Tuning a minibinder against a retropepsin-like domain

The target, a retropepsin-like domain-containing protein from a Riflebacteria bacterium, has the sequence: MRDELPTIRAAVRGPLGRVKLTRVVVDSGSSMTIMDSGFAASIDLTADRACGDSRIRGPTGPSLGYRIIAPTIGVLGRILADHEIRVHDLTEDMEIDGVIGMDVLGRGKLILDTPEHTVEFHWK

The starting design is a 73-residue minibinder: NNKEKIKKYLEKMEKILSKKKLTEDDFDKLFELLNMFEEQGSKMGKMIYEKYFEKIMRRLVKQLWEGKKIKIQ

Backbone model:
Amino acid sequence: MRDELPTIRAAVRGPLGRVKLTRVVVDSGSSMTIMDSGFAASIDLTADRACGDSRIRGPTGPSLGYRIIAPTIGVLGRILADHEIRVHDLTEDMEIDGVIGMDVLGRGKLILDTPEHTVEFHWK
Amino acid sequence: NNKEKIKKYLEKMEKILSKKKLTEDDFDKLFELLNMFEEQGSKMGKMIYEKYFEKIMRRLVKQLWEGKKIKIQ
């Protein structure tokens, strides 16, 4: 079921300096980068620090979450500073901590090679 | 003794960083150690945090994203 979406590692730093290495899906079908609420809480990216509300459509209806600034995201060979993410419950996808969306992927050229089972990304 | 704790954590961090190839578990441990320096709240802890955060992130970028290709699991 998950064989279609590539999973990579990203390092995320929260507002109090806590950093964790995460597992994220590369999803060009998502307009925004989304982190799981449990993961986000573990590095102090909590709702009390949010800069706004967030709504996304899920298969079972709307999901309510929040927008928040992640001080550091290391992903796809670069370090992004002060990057806005959305935080939502992704609990039933227990093996991922988040999704990298077009807010990041749209900044480069994404190549998926299904026969080779590889992802390439070239920053502009 | 705070100074002795800092020395022990630094030694652990440097031992991991001396390896030619770091595993994902190694990076998890490095970030865990780094977080302890941040939580300490001292000027020394903050200096160590800032220095080693850059070192660890540079190493992570190089090792996990070797060039432009990433294998899908």

The site has two parts. The binder's second and third helices cover a patch of target strands that includes Ala11, Val19, Leu21 and Ile79, with Arg9 and Arg18 nearby. The binder's tail runs alongside target residues 117 to 121, pairing with them through backbone hydrogen bonds.

All structures and binding effects described here are computed predictions rather than measurements. Each round makes substitutions in the reference, the best design so far, and is compared with it.

Round 1 tries Ile70Leu/Ile72Gln in the tail. Ile70 rests against target Ile8, and Ile72 against target Pro6, His117, Thr118 and Val119. The variant should bind about as well as the reference, which stays. Leu70 still reaches target Ile8, while Gln72 lets go of target Thr118 and Val119. Both keep their backbone hydrogen bonds, which may matter more here than the side chains.

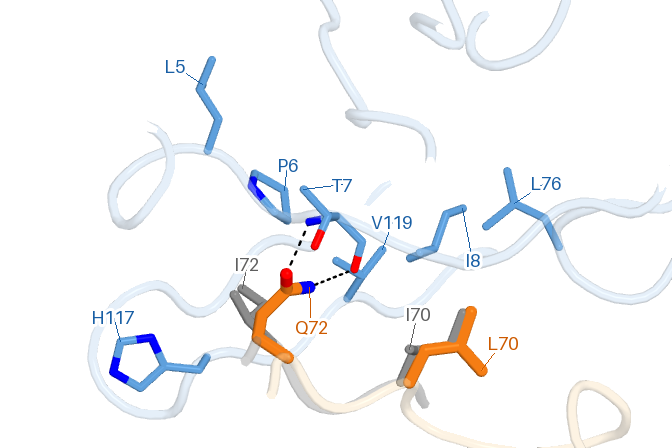
Ile72Gln and Ile70Leu near target Pro6, Ile8, His117 and Val119, with old side chains gray, new ones orange and target residues blue. Each close-up shows one of several predicted models, with close polar atoms joined by dashes; a bond that most other predictions lack is treated as absent in the text.

Round 2 tries Lys68Gly/Ile72Ala, trimming the same isoleucine and a lysine that leans on target His122. Think of this pair as neutral for predicted binding; it is not kept. The side-chain contacts vanish, but the backbone bonds to target Phe121 and His117 survive, again suggesting that the main chain holds the tail.

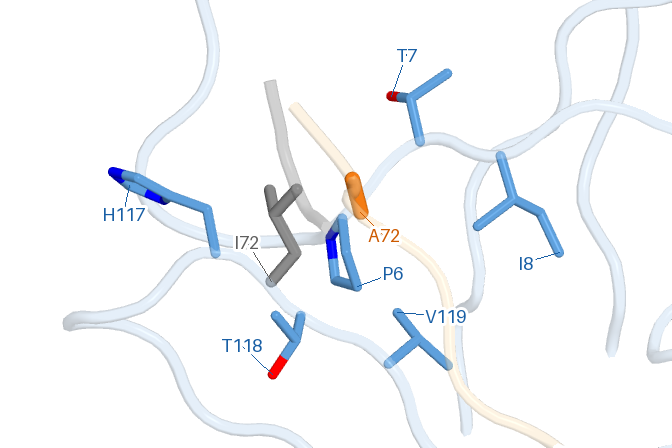
Ile72Ala near target Pro6, His117, Thr118 and Val119.

Round 3 tries Leu64Ile/Ile72Tyr. Leu64, in the third helix, only grazes target Leu21, while Ile72 lies between target Pro6 and the partner strand. Introducing the pair leaves predicted affinity about the same, so the reference stands. Ile64 makes no lasting contact, Tyr72 adds target Leu5, and binder Gln73 loses its hydrogen bond to target Arg23. Position 72 seems to accept large and small side chains alike.

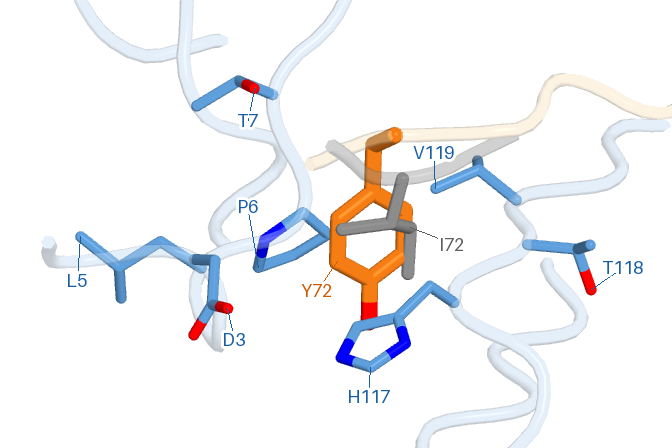
Ile72Tyr near target Leu5, Pro6, His117 and Val119.

Round 4 tries Glu39Val/Phe53Tyr. Glu39 forms a salt bridge with target Arg18, and Phe53 lies against target Arg13, Val19 and Thr72. The pair is expected to leave binding as it is, and is set aside. The salt bridge goes, while Tyr53 keeps its ring in place and hydrogen-bonds to target Thr72. Either the effects cancel or both are small.

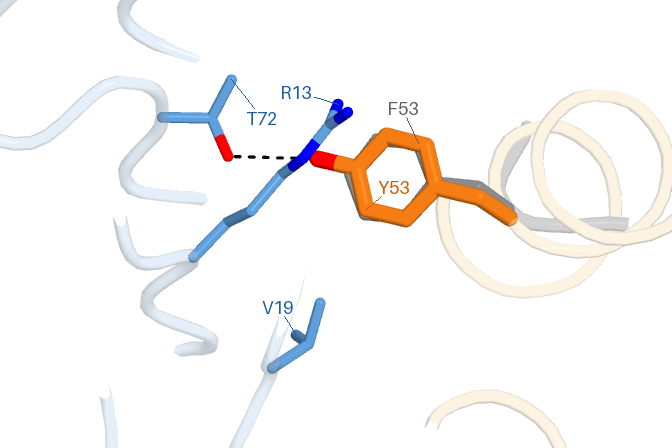
Phe53Tyr beside target Arg13, Val19 and Thr72.

Round 5 tries Phe27Val/Val61Phe. Phe27 brushes target Leu21, and Val61 sits against target Gly77 and Ile79. The variant should bind less tightly than the reference and is dropped. Val27 contacts target Leu21 and Phe61 adds target Arg78, but binder Leu60 loses Leu21. A ring at 61 may nudge the helix out of position, or shrinking 27 may loosen the binder's fold; the round cannot separate these.

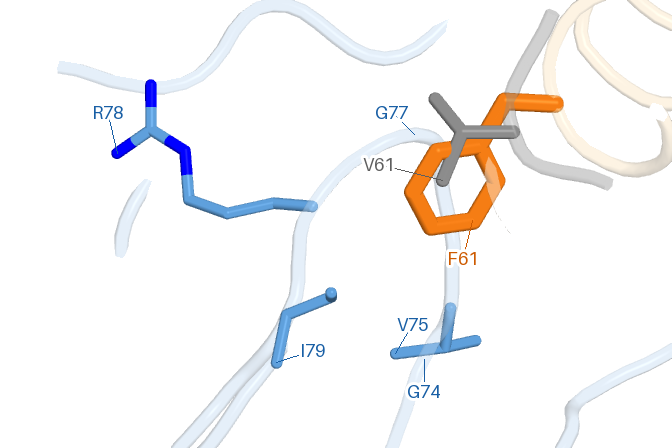
Val61Phe beside target Gly77, Arg78 and Ile79.

Round 6 tries Glu39Phe alone, replacing the salt-bridge partner of target Arg18. Think of it as a neutral substitution in the model, leaving the reference in place. Phe39 finds no stable contact, so the bridge appears dispensable. Exposed charge pairs often add little, because water satisfies both partners nearly as well.

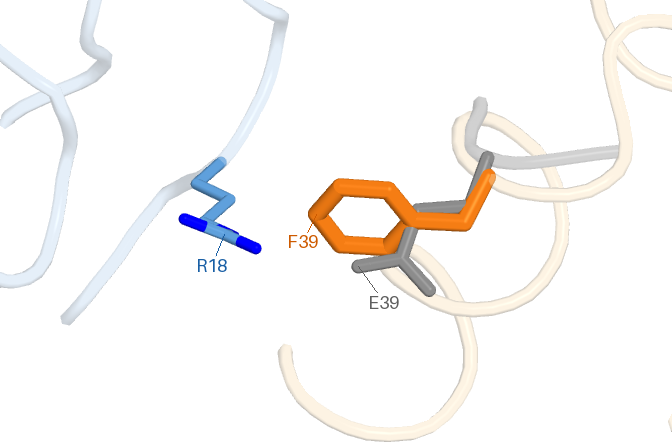
Glu39Phe near target Arg18.

Round 7 tries Glu39Asp/Lys69Arg, shortening that same acid and replacing a lysine that lies against target Glu120. Introducing these leaves computed affinity essentially unchanged, and neither is kept. Asp39 preserves the bridge to target Arg18, while Arg69 forms one with target Glu120 and touches Thr118. An added surface charge pair seems to count as little as a removed one.

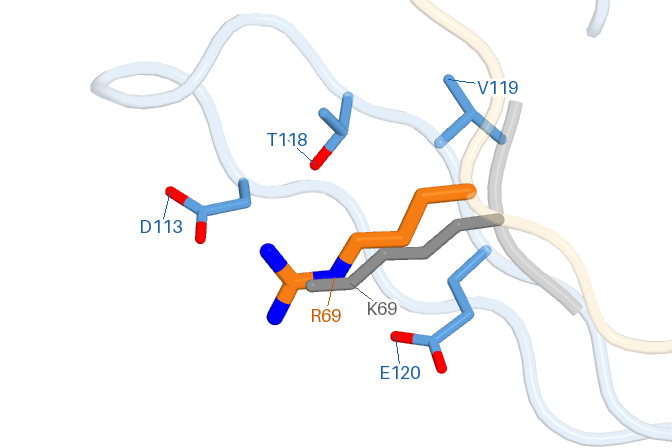
Lys69Arg near target Thr118 and Glu120.

Round 8 tries Glu24Ala/Ile70Thr. Glu24 forms a salt bridge with target Arg9, and Ile70 contacts target Ile8 while pairing with the backbone of Val119. The pair is expected to improve binding and becomes the reference. Ala24 gives up the bridge, and Thr70 keeps only its backbone bond. Elsewhere, binder Trp65 gains target Val119 and Phe121, and binder Leu60 shifts from target Leu21 to Ala11. Smaller side chains may let the binder settle differently, and threonine suits a strand, but neither substitution is tested alone.

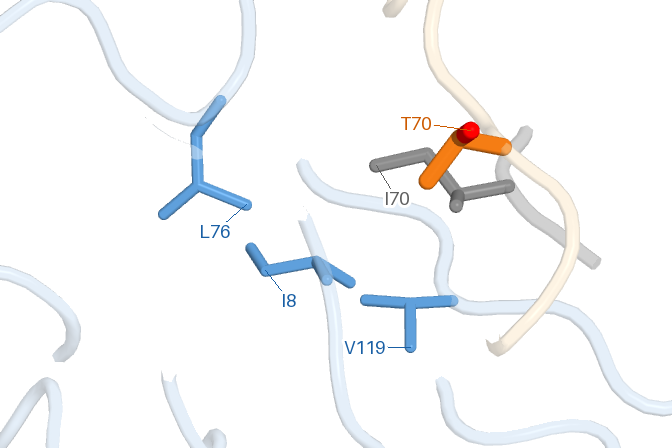
Ile70Thr near target Ile8, Leu76 and Val119.

Round 9 tries Leu60Phe, at a third-helix position that now touches target Ala11. The variant should bind more tightly than the reference, and replaces it. Phe60 spreads across target Arg9, Ala10, Ala11 and Leu21, and binder Val61 gains target Gly74 and Ile79. This lone substitution earns the credit. The target's small alanines probably leave a shallow space that a flat ring fills better than leucine.

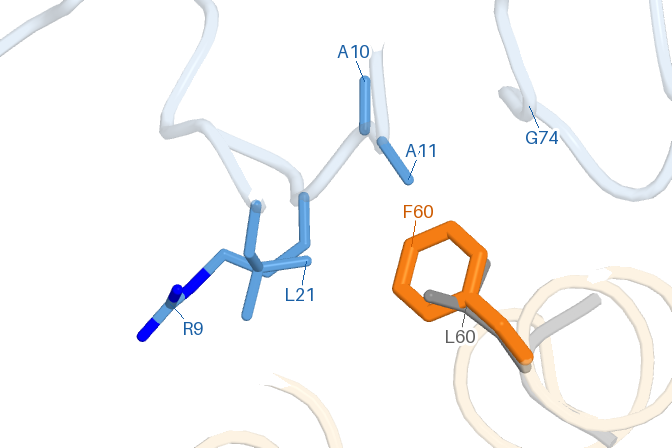
Leu60Phe over target Arg9, Ala10, Ala11 and Leu21.

Round 10 tries Trp65Phe/Lys68Gly/Ile72Ala. Trp65 contacts target Ile8, Leu76, Gly77, Val119 and Phe121, while Lys68 and Ile72 pair with the target strand as before. Think of this set as a predicted upgrade, with all three carried forward. Phe65 retains target Leu76, Gly77 and Phe121. Binder Thr70 now reaches target Ile8, and binder Gln73 makes a backbone bond with target Thr7, so the smaller ring may let the tail lie closer. The other two substitutions were neutral in round 2, which points toward Phe65, although the background has since changed.

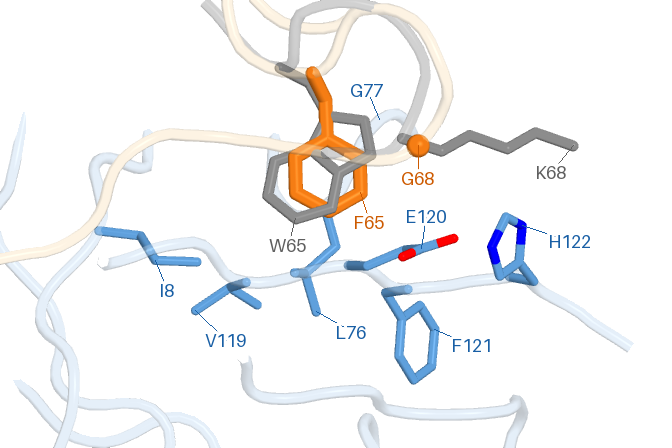
Trp65Phe and Lys68Gly near target Leu76, Gly77, Phe121 and His122.

Round 11 tries Asp28Trp/Asn35Glu/Lys71Ser. Asp28 touches target Leu21, Asn35 lies against target Arg18 and hydrogen-bonds to the backbone of Val19, and Lys71 contacts target Thr118 and the backbone of Glu116. Introducing the three lowers predicted affinity, so they are discarded. Trp28 moves to target Lys20, Glu35 takes over the Arg18 salt bridge from binder Glu39, and Ser71 hardly reaches the target. The hydrogen bonds to target Val19 and Glu116 both disappear, a plausible cost, though any of the three could be responsible.

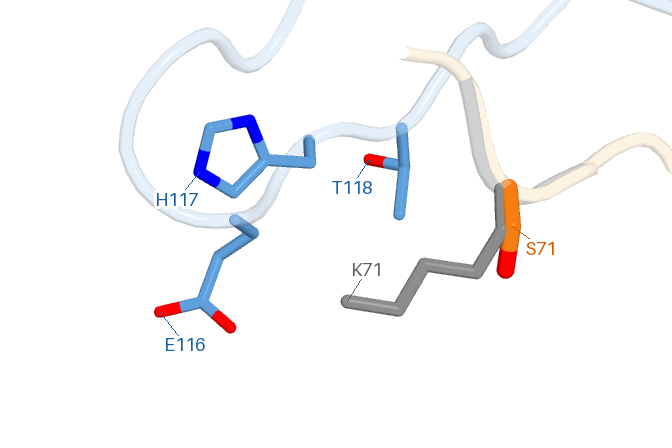
Lys71Ser near target Glu116, His117 and Thr118.

Round 12 tries Ala24Glu/Gln40Val. Ala24 just skims target Arg9 and Leu21, and Gln40 has no regular target partner. The pair is expected to leave binding about the same, so Ala24 and Gln40 remain. Glu24 restores the salt bridge to target Arg9, while Val40 stays clear of the interface. This hints that the gain in round 8 owed more to Thr70 than to removing the glutamate.

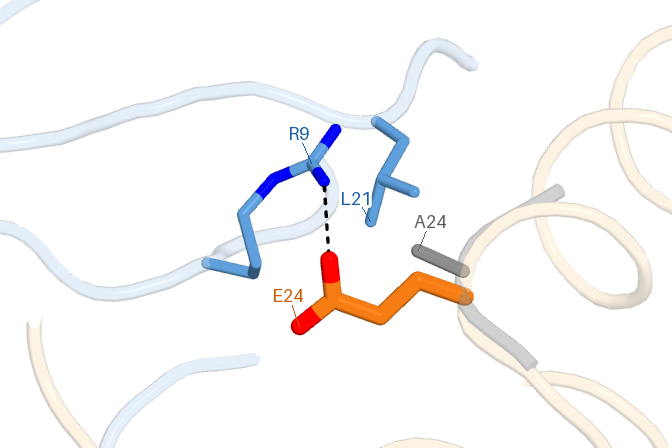
Ala24Glu near target Arg9 and Leu21.

Round 13 tries Asn35Gln/Lys69Glu/Gln73Lys. Asn35 bonds to the backbone of target Val19, Lys69 rests on target Glu120, and Gln73 pairs with the backbone of target Thr7. The variant should bind more weakly than the reference and is not retained. The longer Gln35 bonds to the backbone of target Arg18 instead, while Glu69 and Lys73 lose their contacts. Target Glu120 may repel Glu69. Losing the Val19 bond echoes round 11, but the cause is again not isolated.

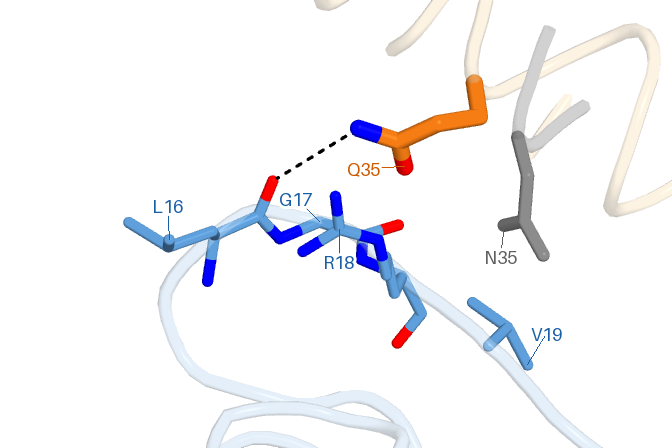
Asn35Gln near target Arg18 and Val19.

Round 14 tries Glu38Lys/Ala72Asp. Glu38 lightly touches target Leu16 and Gly17, and Ala72 contacts target Pro6 and pairs with His117. Think of these as neutral for modelled binding; the reference holds. Lys38 remains peripheral. Asp72 adds a hydrogen bond to the backbone of target Thr7, but binder Gln73 and Lys71 lose theirs to target Thr7 and Glu116, which looks like an even trade.

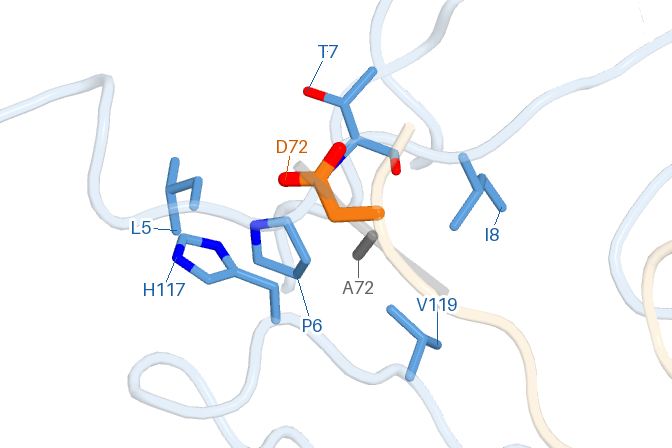
Ala72Asp near target Pro6, Thr7 and His117.

Round 15 tries Lys55Pro/Leu64Met, at third-helix positions that have no persistent target contact. Introducing the pair raises predicted affinity, and it becomes the reference. Met64 reaches target Arg9, binder Asn35 nestles against target Val19, and binder Phe65 gains target Glu120. Flexible methionine may lie along the arginine's aliphatic stem, which neither leucine nor isoleucine did in earlier models. Pro55 stays off the target but could bend the helix, so the credit cannot be divided.

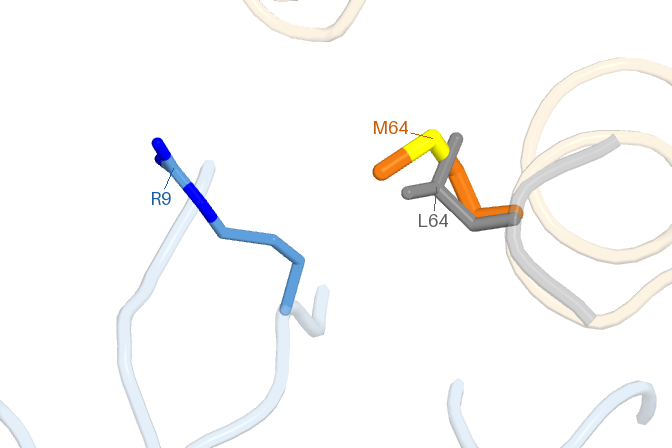
Leu64Met beside target Arg9.

Round 16 tries Glu38Leu, where the glutamate only brushes target Leu16 and Gly17. It is expected to leave binding as it is, and is not adopted. Leu38 settles against target Gly17, but this rim position is probably too exposed for either charge or hydrophobicity to matter much.

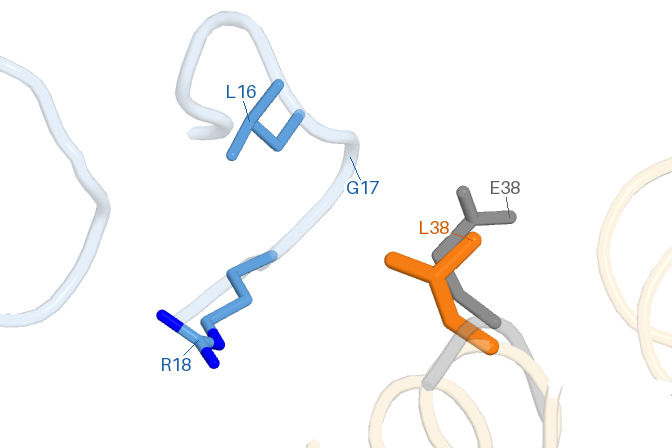
Glu38Leu near target Leu16, Gly17 and Arg18.

The best design is the one from round 15, carrying Glu24Ala/Lys55Pro/Leu60Phe/Leu64Met/Trp65Phe/Lys68Gly/Ile70Thr/Ile72Ala. It is predicted to bind far better than the starting design, with a confidently modelled interface. Its sequence is: NNKEKIKKYLEKMEKILSKKKLTADDFDKLFELLNMFEEQGSKMGKMIYEKYFEPIMRRFVKQMFEGGKTKAQ

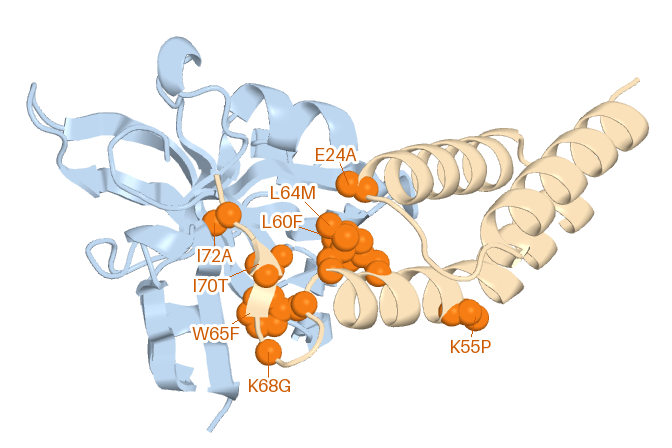
The whole final complex, with the target pale blue, the binder pale orange and side chains that differ from the start as orange spheres.

For this target, the predictions favor close-fitting nonpolar side chains over the strand patch. The clearest preference is phenylalanine at binder position 60, covering target Arg9 to Ala11 and Leu21. Around it, binder Phe31, Phe53, Met57 and Val61 cover target Ala11, Val19 and Ile79. Phenylalanine at binder 65, against target Leu76 and Phe121, and methionine at 64, against target Arg9, are also favored, though each arrived with other substitutions.

In the binder's tail, the predictions favor intact backbone pairing with target His117, Val119 and Phe121. Small residues suffice at 68, 70 and 72, and position 72 tolerates wide variety. The binder's Asn35, with its bond to the backbone of target Val19, is worth keeping, as are a positive residue at 69 and Lys71. Salt bridges to target Arg9, Arg18 and Glu120 bring no evident predicted gain. The changes to avoid, each seen only in combination, are bulky rings at binder 28 or 61, shrinking 27 or 71, lengthening 35, an acid at 69 and lysine at 73.